User: A single tyrosine is the only aromatic residue in a largely helical site on my target, an OsmC family peroxiredoxin. I want to understand what this site asks of a 74-residue minibinder.

The target sequence is: MPTRKVHVHDNGRLARVIDAGPHGLLADEPDPIGTDTGPTPVELLLAGLGACTSMTVRMYAERKGWDLTGIEVSARTAGRDGSRERIVKEVELSGRLDQQQLDGLAAIADLCPVQRMLGDTVDVRTHVTVRPAAVAAV

The starting binder is: SVEEDEERMYEILDELVEMVVKGEYNEEMAELLEEFRELFERLVEENPEKAKEYYASKFIRDSIQDALERKLRQ

Co-folded model of the target and the binder:
């Protein structure tokens, strides 16, 4: 599947303007290295990984007709494991999901294309938890 | 028919995900992965607009293929 070209423009010290197709983004570094006008490059990578994880889980659950009412994903770096950077993803699922559905969604959370692209160069650890859905009493 | 092929691709994906959950990395998985690949390639040739709806499924299938190859190397 072809990906739209991403173009990154110089914008002063370390601030960058990014064109991702028709969409604009900013990148920077925090003070005093940069001016804190946008996420760092690492944060953009984590955002892409998290977004991909969230979308992949949502699309699978929707196709199956499962009651996934919410999904929250966080991602952070977590030091190194030998020569590999470690990333921890935390995925919180909401909805009326039985254990088989949860196991399936947890497996899917590790199968997103962006994580696959990282391959063996990064140690990605995914932790999936369930948040009871707020059930409106009738 | 094209509808039958599309339904079969989804059935294969569901089975592959179940096998991943169970830790079943075996010859049956390899056969299912190959069948999906063949169906997807046929869809790309015959109806490329429709094939776009399956790109996410193809990526999931490829991730499972990579996992299987890893397991077999161990």
């Amino acid at each position: 599947m072809p990906t739209r070209k991403v173009h990154v423009h110089d914008n002063g010290r370390l601030a960058r303007v990014i064109d991702a197709g028709p969409h604009g983004l900013l990148a920077d570094e925090p003070d005093p290295i940069g001016t804190d006008t946008g996420p760092t490059p690492v944060e953009l990578l984590l955002a892409g990984l998290g977004a991909c994880t969230s979308m992949t889980v949502r699309m699978y659950a929707e196709r199956k007709g499962w009651d996934l009412t919410g999904i929250e994903v966080s991602a952070r770096t977590a030091g190194r494991d030998g020569s590999r950077e470690r990333i921890v993803k935390e995925v919180e699922l909401s909805g009326r999901l039985d254990q088989q559905q949860l196991d399936g969604l947890a497996a899917i959370a590790d199968l997103c294309p962006v994580q696959r692209m990282l391959g063996d160069t990064v140690d990605v650890r995914t932790h999936v938890t369930v948040r009871p859905a707020a059930v409106a009493a009738v | 028919s094209v509808e039958e092929d599309e339904e079969r691709m989804y059935e294969i994906l569901d089975e592959l995900v179940e096998m991943v959950v169970k830790g079943e990395y075996n010859e049956e998985m390899a056969e299912l992965l190959e069948e999906f690949r063949e169906l997807f390639e046929r869809l790309v040739e015959e109806n490329p607009e429709k094939a776009k709806e399956y790109y996410a499924s193809k990526f999931i299938r490829d991730s499972i293929q990579d996992a299987l190859e890893r397991k077999l190397r161990q």

How should I read the comparisons?

Expert: Every structure here is computed, and every binding outcome comes from assessing those modelled interfaces, with nothing measured. Each step ranks one mutation against the parent, meaning the best design up to that point.

User: True or false: V17→N would cost the binder some of its binding to the target.

Expert: True, some binding is predicted to be lost. The mutation replaces a small hydrophobic side chain in the binder's first helix with a polar amide. Neither version can be placed reliably on the target, so no particular contact explains the loss, though it suggests that this position prefers a nonpolar residue. The starting design remains the parent.

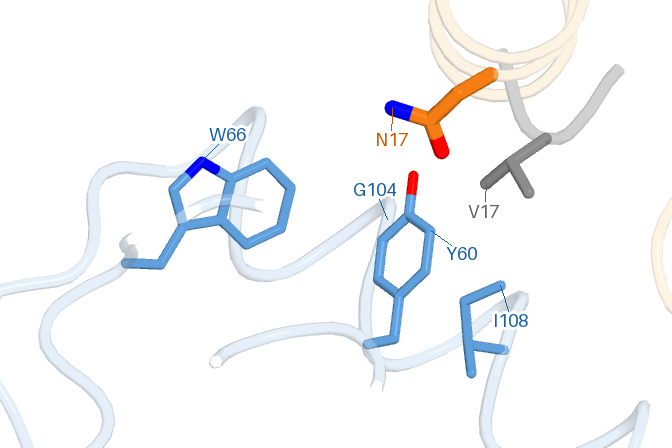
Binder mutation V17→N is shown with the old side chain in gray, the new one in orange, and target residues Y60, W66, G104 and I108 in blue. Each close-up shows one of several predicted models, with close polar atoms joined by dashes; a bond that most other predictions lack is treated as absent in the text.

User: Assume I60→F is introduced. Is binding predicted to drop?

Expert: Yes, it is predicted to drop. A branched aliphatic side chain in the binder's third helix becomes a larger, flat ring. The ring may be harder to accommodate, but that is an inference from shape alone, since the docking is uncertain before and after. The binder keeps I60.

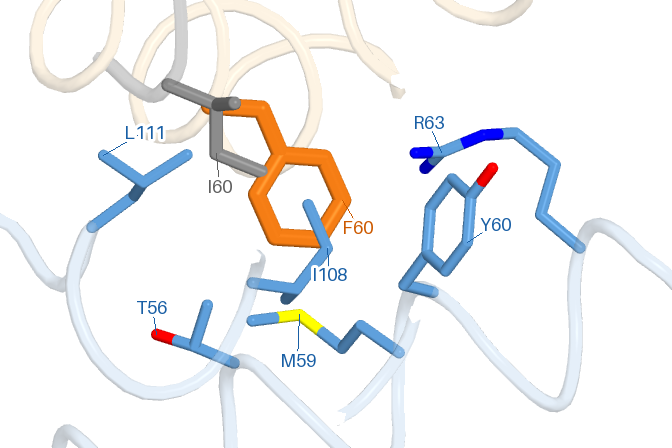
Binder mutation I60→F is shown with target residues T56, M59, Y60, R63, I108 and L111.

User: Is the D62→E variant a weaker or stronger partner for the target?

Expert: Apparently neither, according to the prediction. This mutation in the binder's third helix preserves the negative charge and lengthens the side chain by one carbon. The complex stays poorly defined, and the mutation is not carried forward.

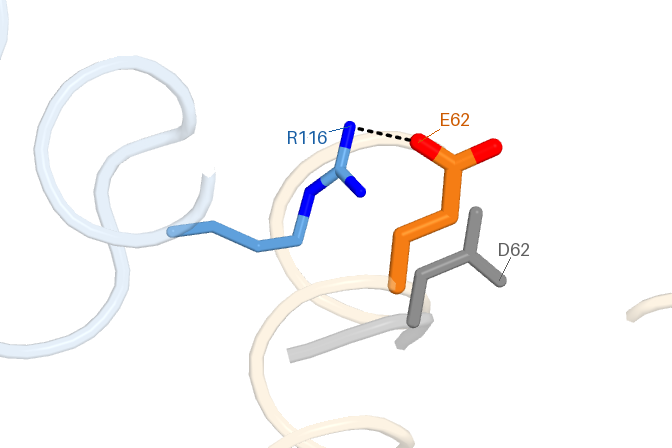
Binder mutation D62→E is shown with target residue R116.

User: Tell me whether the Y10→W variant gains or loses affinity.

Expert: Neither; predicted affinity is about the same. One aromatic residue replaces another in the binder's first helix, and the larger ring system brings no settled placement on the target. Y10 stays.

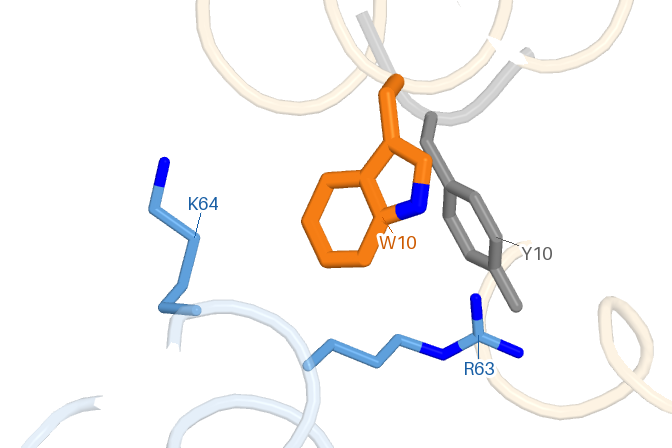
Binder mutation Y10→W is shown with target residues R63 and K64.

User: What happens to binding when the binder carries S63→W?

Expert: Binding is expected to deteriorate. A small hydroxyl-bearing residue in the third helix gives way to the bulkiest side chain available. Crowding is a plausible cause, although neither model is dependable enough to show it. The parent is unchanged.

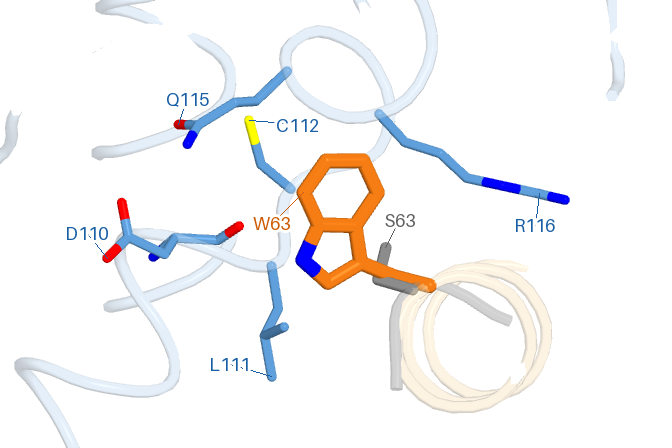
Binder mutation S63→W is shown with target residues D110, L111, C112, Q115 and R116.

User: Say I introduce F59→Q. What happens to binding?

Expert: Predicted binding increases greatly. With phenylalanine at this third-helix position, the binder has no well-defined place on the target. With glutamine it has one, and binder Q59 rests against target P113. One reading is that the rigid ring obstructs docking, while a slimmer, more flexible side chain lets the helix settle. This variant becomes the parent.

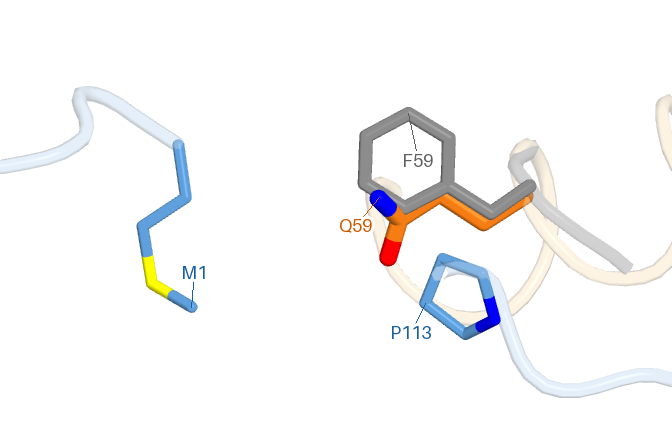
Binder mutation F59→Q is shown with target residues M1 and P113.

User: True or false: D62→I would cost the binder some binding.

Expert: False; binding is predicted to be retained. Binder D62 only grazes target R116, whereas isoleucine packs against it, and binder Q59 and S63 both gain hydrogen bonds to that arginine. Meanwhile, binder D66 loses its salt bridge to R116, and binder Y55 loses contact with target M1. The gains and losses seem to cancel, and the parent keeps D62.

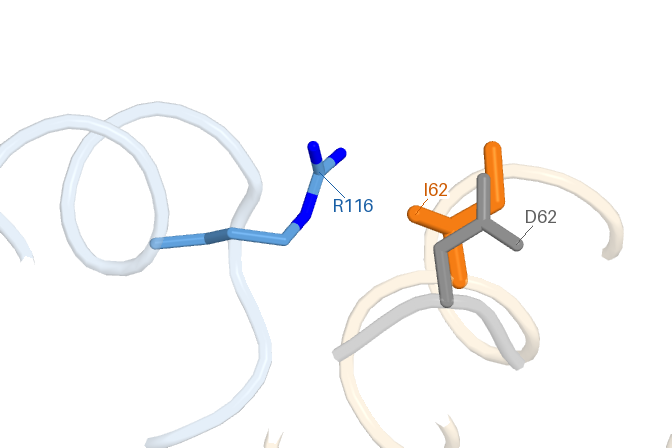
Binder mutation D62→I is shown with target residue R116.

User: Assume V21→Q is introduced. Is binding predicted to drop?

Expert: Yes, it is predicted to drop steeply. V21, in the binder's first helix, sits against target D103, and with glutamine there the whole docking arrangement becomes uncertain. An acidic neighbor might seem to invite a hydrogen-bonding partner, but this spot appears better suited to a short, nonpolar side chain. V21 is kept.

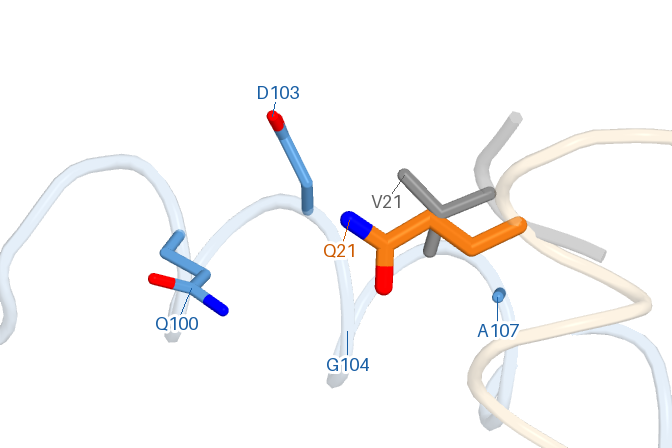
Binder mutation V21→Q is shown with target residues Q100, D103, G104 and A107.

User: Is the I60→Y variant a weaker or stronger partner?

Expert: Much weaker, it appears from the prediction. Binder I60 nestles among target T56, I108 and L111, a mostly hydrophobic patch that suits its branched hydrocarbon. With tyrosine, the model no longer finds a convincing complex. Phenylalanine also ranks below isoleucine here, so the trouble probably lies in the ring's size and shape more than in the hydroxyl. I60 stays.

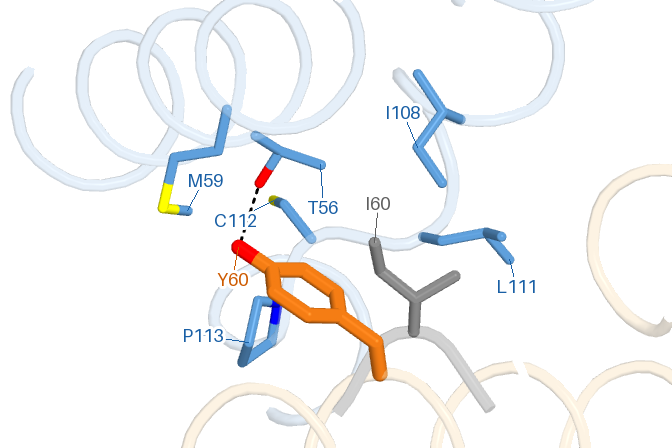
Binder mutation I60→Y is shown with target residues T56, M59, I108, L111, C112 and P113.

User: Tell me whether the Q59→G variant gains or loses affinity.

Expert: Neither; computed affinity is essentially unchanged. Binder Q59 leans on target P113, while glycine, having no side chain, only brushes target L111 and P113. This suggests that the benefit of F59→Q comes mainly from removing phenylalanine, with glutamine's own contact adding little in this parent. Q59 is retained.

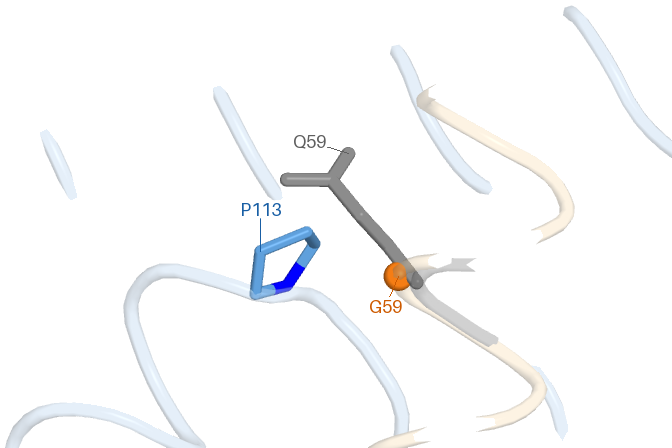
Binder mutation Q59→G is shown with target residue P113.

User: What happens to binding when the binder carries D66→L?

Expert: Modelled binding improves. D66, in the binder's third helix, lies against target R116 and forms a salt bridge with it. Leucine gives up the charge pair but keeps the packing. R116 also gains hydrogen bonds from the binder's Q59, including a backbone bond, and from its S63.

Arginine has a hydrocarbon stem as well as a charged tip, so a nonpolar neighbor may support the stem while leaving the tip free for other partners. The variant carrying F59→Q + D66→L becomes the parent.

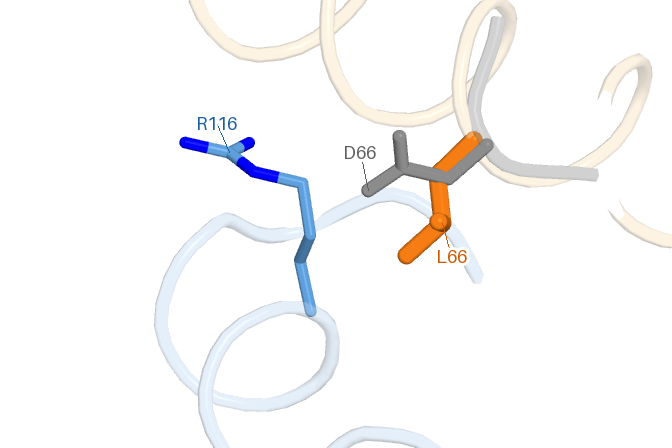
Binder mutation D66→L is shown with target residue R116.

User: Suppose I introduce I64→F. What happens to binding?

Expert: Predicted binding decreases sharply. I64, in the binder's third helix, makes a hydrophobic contact with target L111, and the phenylalanine variant cannot be docked with confidence. Both side chains are nonpolar, so the likely problem is fit: binder I60 also meets L111, and there may be little room for a ring beside it. The parent keeps I64.

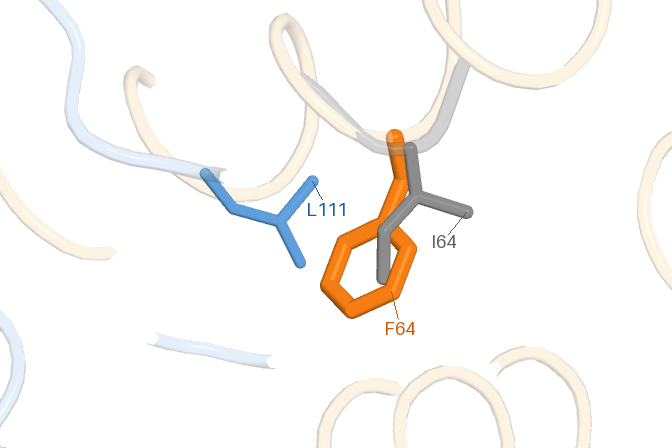
Binder mutation I64→F is shown with target residue L111.

User: True or false: V20→A would cost the binder some binding.

Expert: True, and the predicted loss is large. V20, in the binder's first helix, makes only glancing contact with target A107, yet trimming it to alanine leaves no reliable binding arrangement. So light a contact does not explain the result. Valine may help hold the binder's own helices together, but that is conjecture. V20 stays.

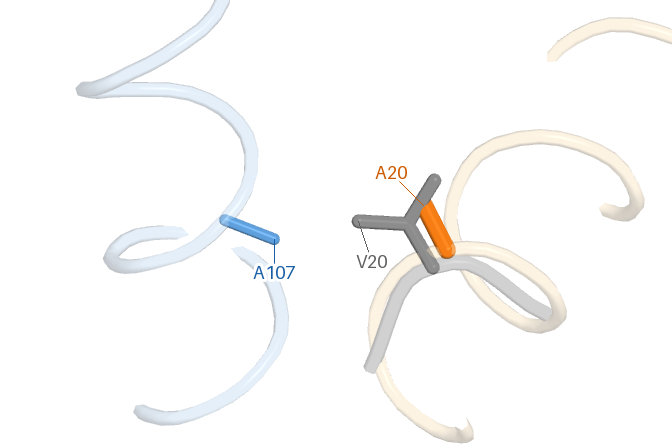
Binder mutation V20→A is shown with target residue A107.

User: Assume I60→H is introduced. Is binding predicted to drop?

Expert: Yes, it is predicted to fall a long way. Like isoleucine, histidine touches target T56 and I108, but it exchanges the contact with target L111 for one with target Y60. The backbone hydrogen bond between binder Q59 and target R116 also disappears. A flat, polar ring seems a poor match for this patch, in keeping with the other rings tried here. The parent retains I60.

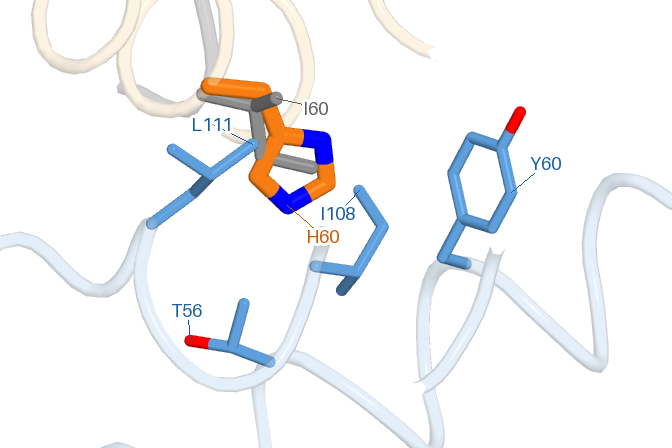
Binder mutation I60→H is shown with target residues T56, Y60, I108 and L111.

User: Is the L66→V variant a weaker or stronger partner?

Expert: Stronger, the prediction indicates. Leucine and valine both lie against target R116, so the contacts do not reveal why. The shorter side chain may simply fit more comfortably beside the arginine while remaining nonpolar. This variant is the new parent.

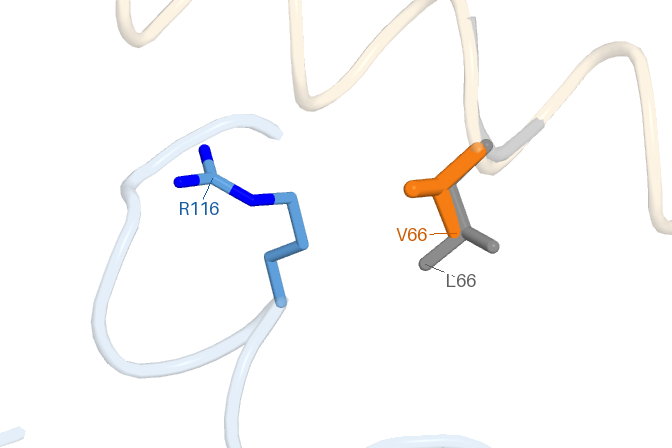
Binder mutation L66→V is shown with target residue R116.

User: Tell me whether the E31→R variant gains or loses affinity.

Expert: Neither; affinity is predicted to hold steady. Position 31 is in the binder's second helix, where neither glutamate nor arginine makes a lasting contact with the target. That probably explains why even a charge reversal matters so little. The mutation is not kept.

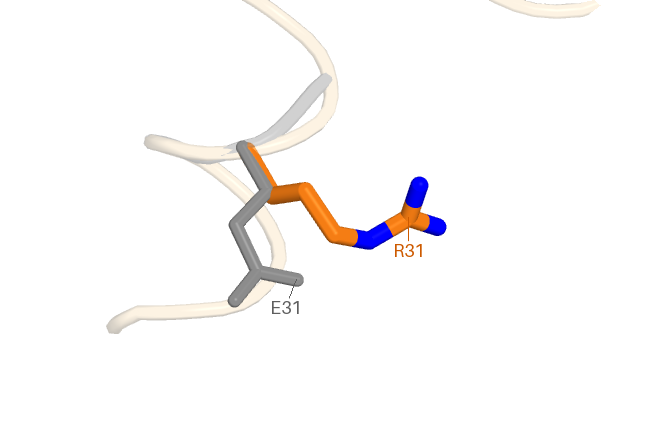
Binder mutation E31→R is shown, with no target residue near enough to be drawn.

User: What happens to binding when the binder carries S57→H?

Expert: Binding is expected to stay level. S57, in the binder's third helix, scarcely reaches target R63, whereas histidine lies against it and forms a hydrogen bond. Binder I60 also picks up a contact with target Y60. Why these additions bring no clear benefit is not evident from the contacts, and the parent keeps S57.

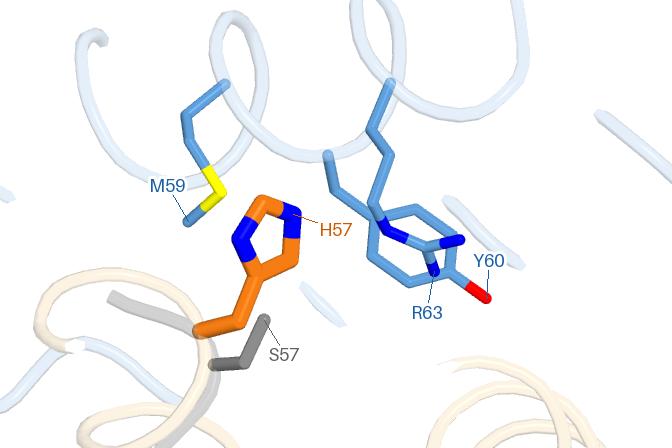
Binder mutation S57→H is shown with target residues M59, Y60 and R63.

User: Which design ranks best overall?

Expert: The one carrying F59→Q + D66→V relative to the start, with the valine reached by way of leucine. Its predicted binding is far better than the starting design's, and its interface is modelled with confidence.

Its sequence is: SVEEDEERMYEILDELVEMVVKGEYNEEMAELLEEFRELFERLVEENPEKAKEYYASKQIRDSIQVALERKLRQ

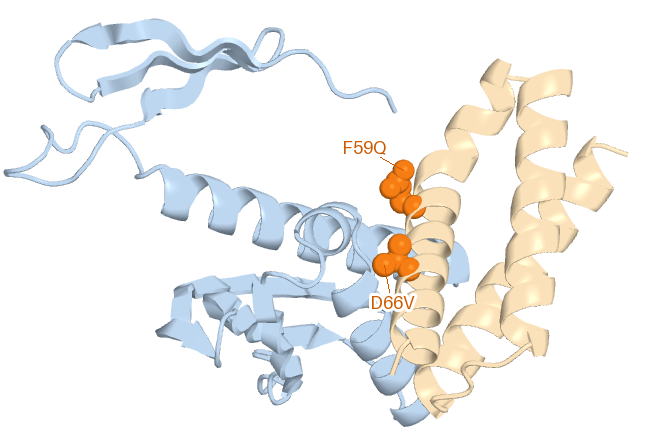
The whole final complex is shown with the target in pale blue, the binder in pale orange, and the side chains changed by F59→Q + D66→V as orange spheres.

User: What does this target want from a binder?

Expert: The predictions favor a compact, aliphatic center supplied by the binder's first and third helices. Binder I60 meets target T56, I108 and L111, with binder I64 also on L111. Binder L13 and V17 lie against the target's tyrosine, Y60, and binder V21 meets target D103. Valine is also preferred to alanine at binder position 20, despite its faint contact.

Around that center, the model places polar partners. Binder D14 forms salt bridges with target R63 and K64 and a hydrogen bond with target Y60, while binder R70 pairs with target D120, though no step tests either position. Beside target R116, the favored arrangement is a small nonpolar residue at binder position 66, with hydrogen bonds from binder Q59 and S63. It ranks above the salt bridge offered by aspartate.

On the binder, the predictions argue against rings at position 60, phenylalanine at 59 or 64, tryptophan at 63, and polar amides in place of V17 or V21. They favor modest side chains that fit closely over added bulk.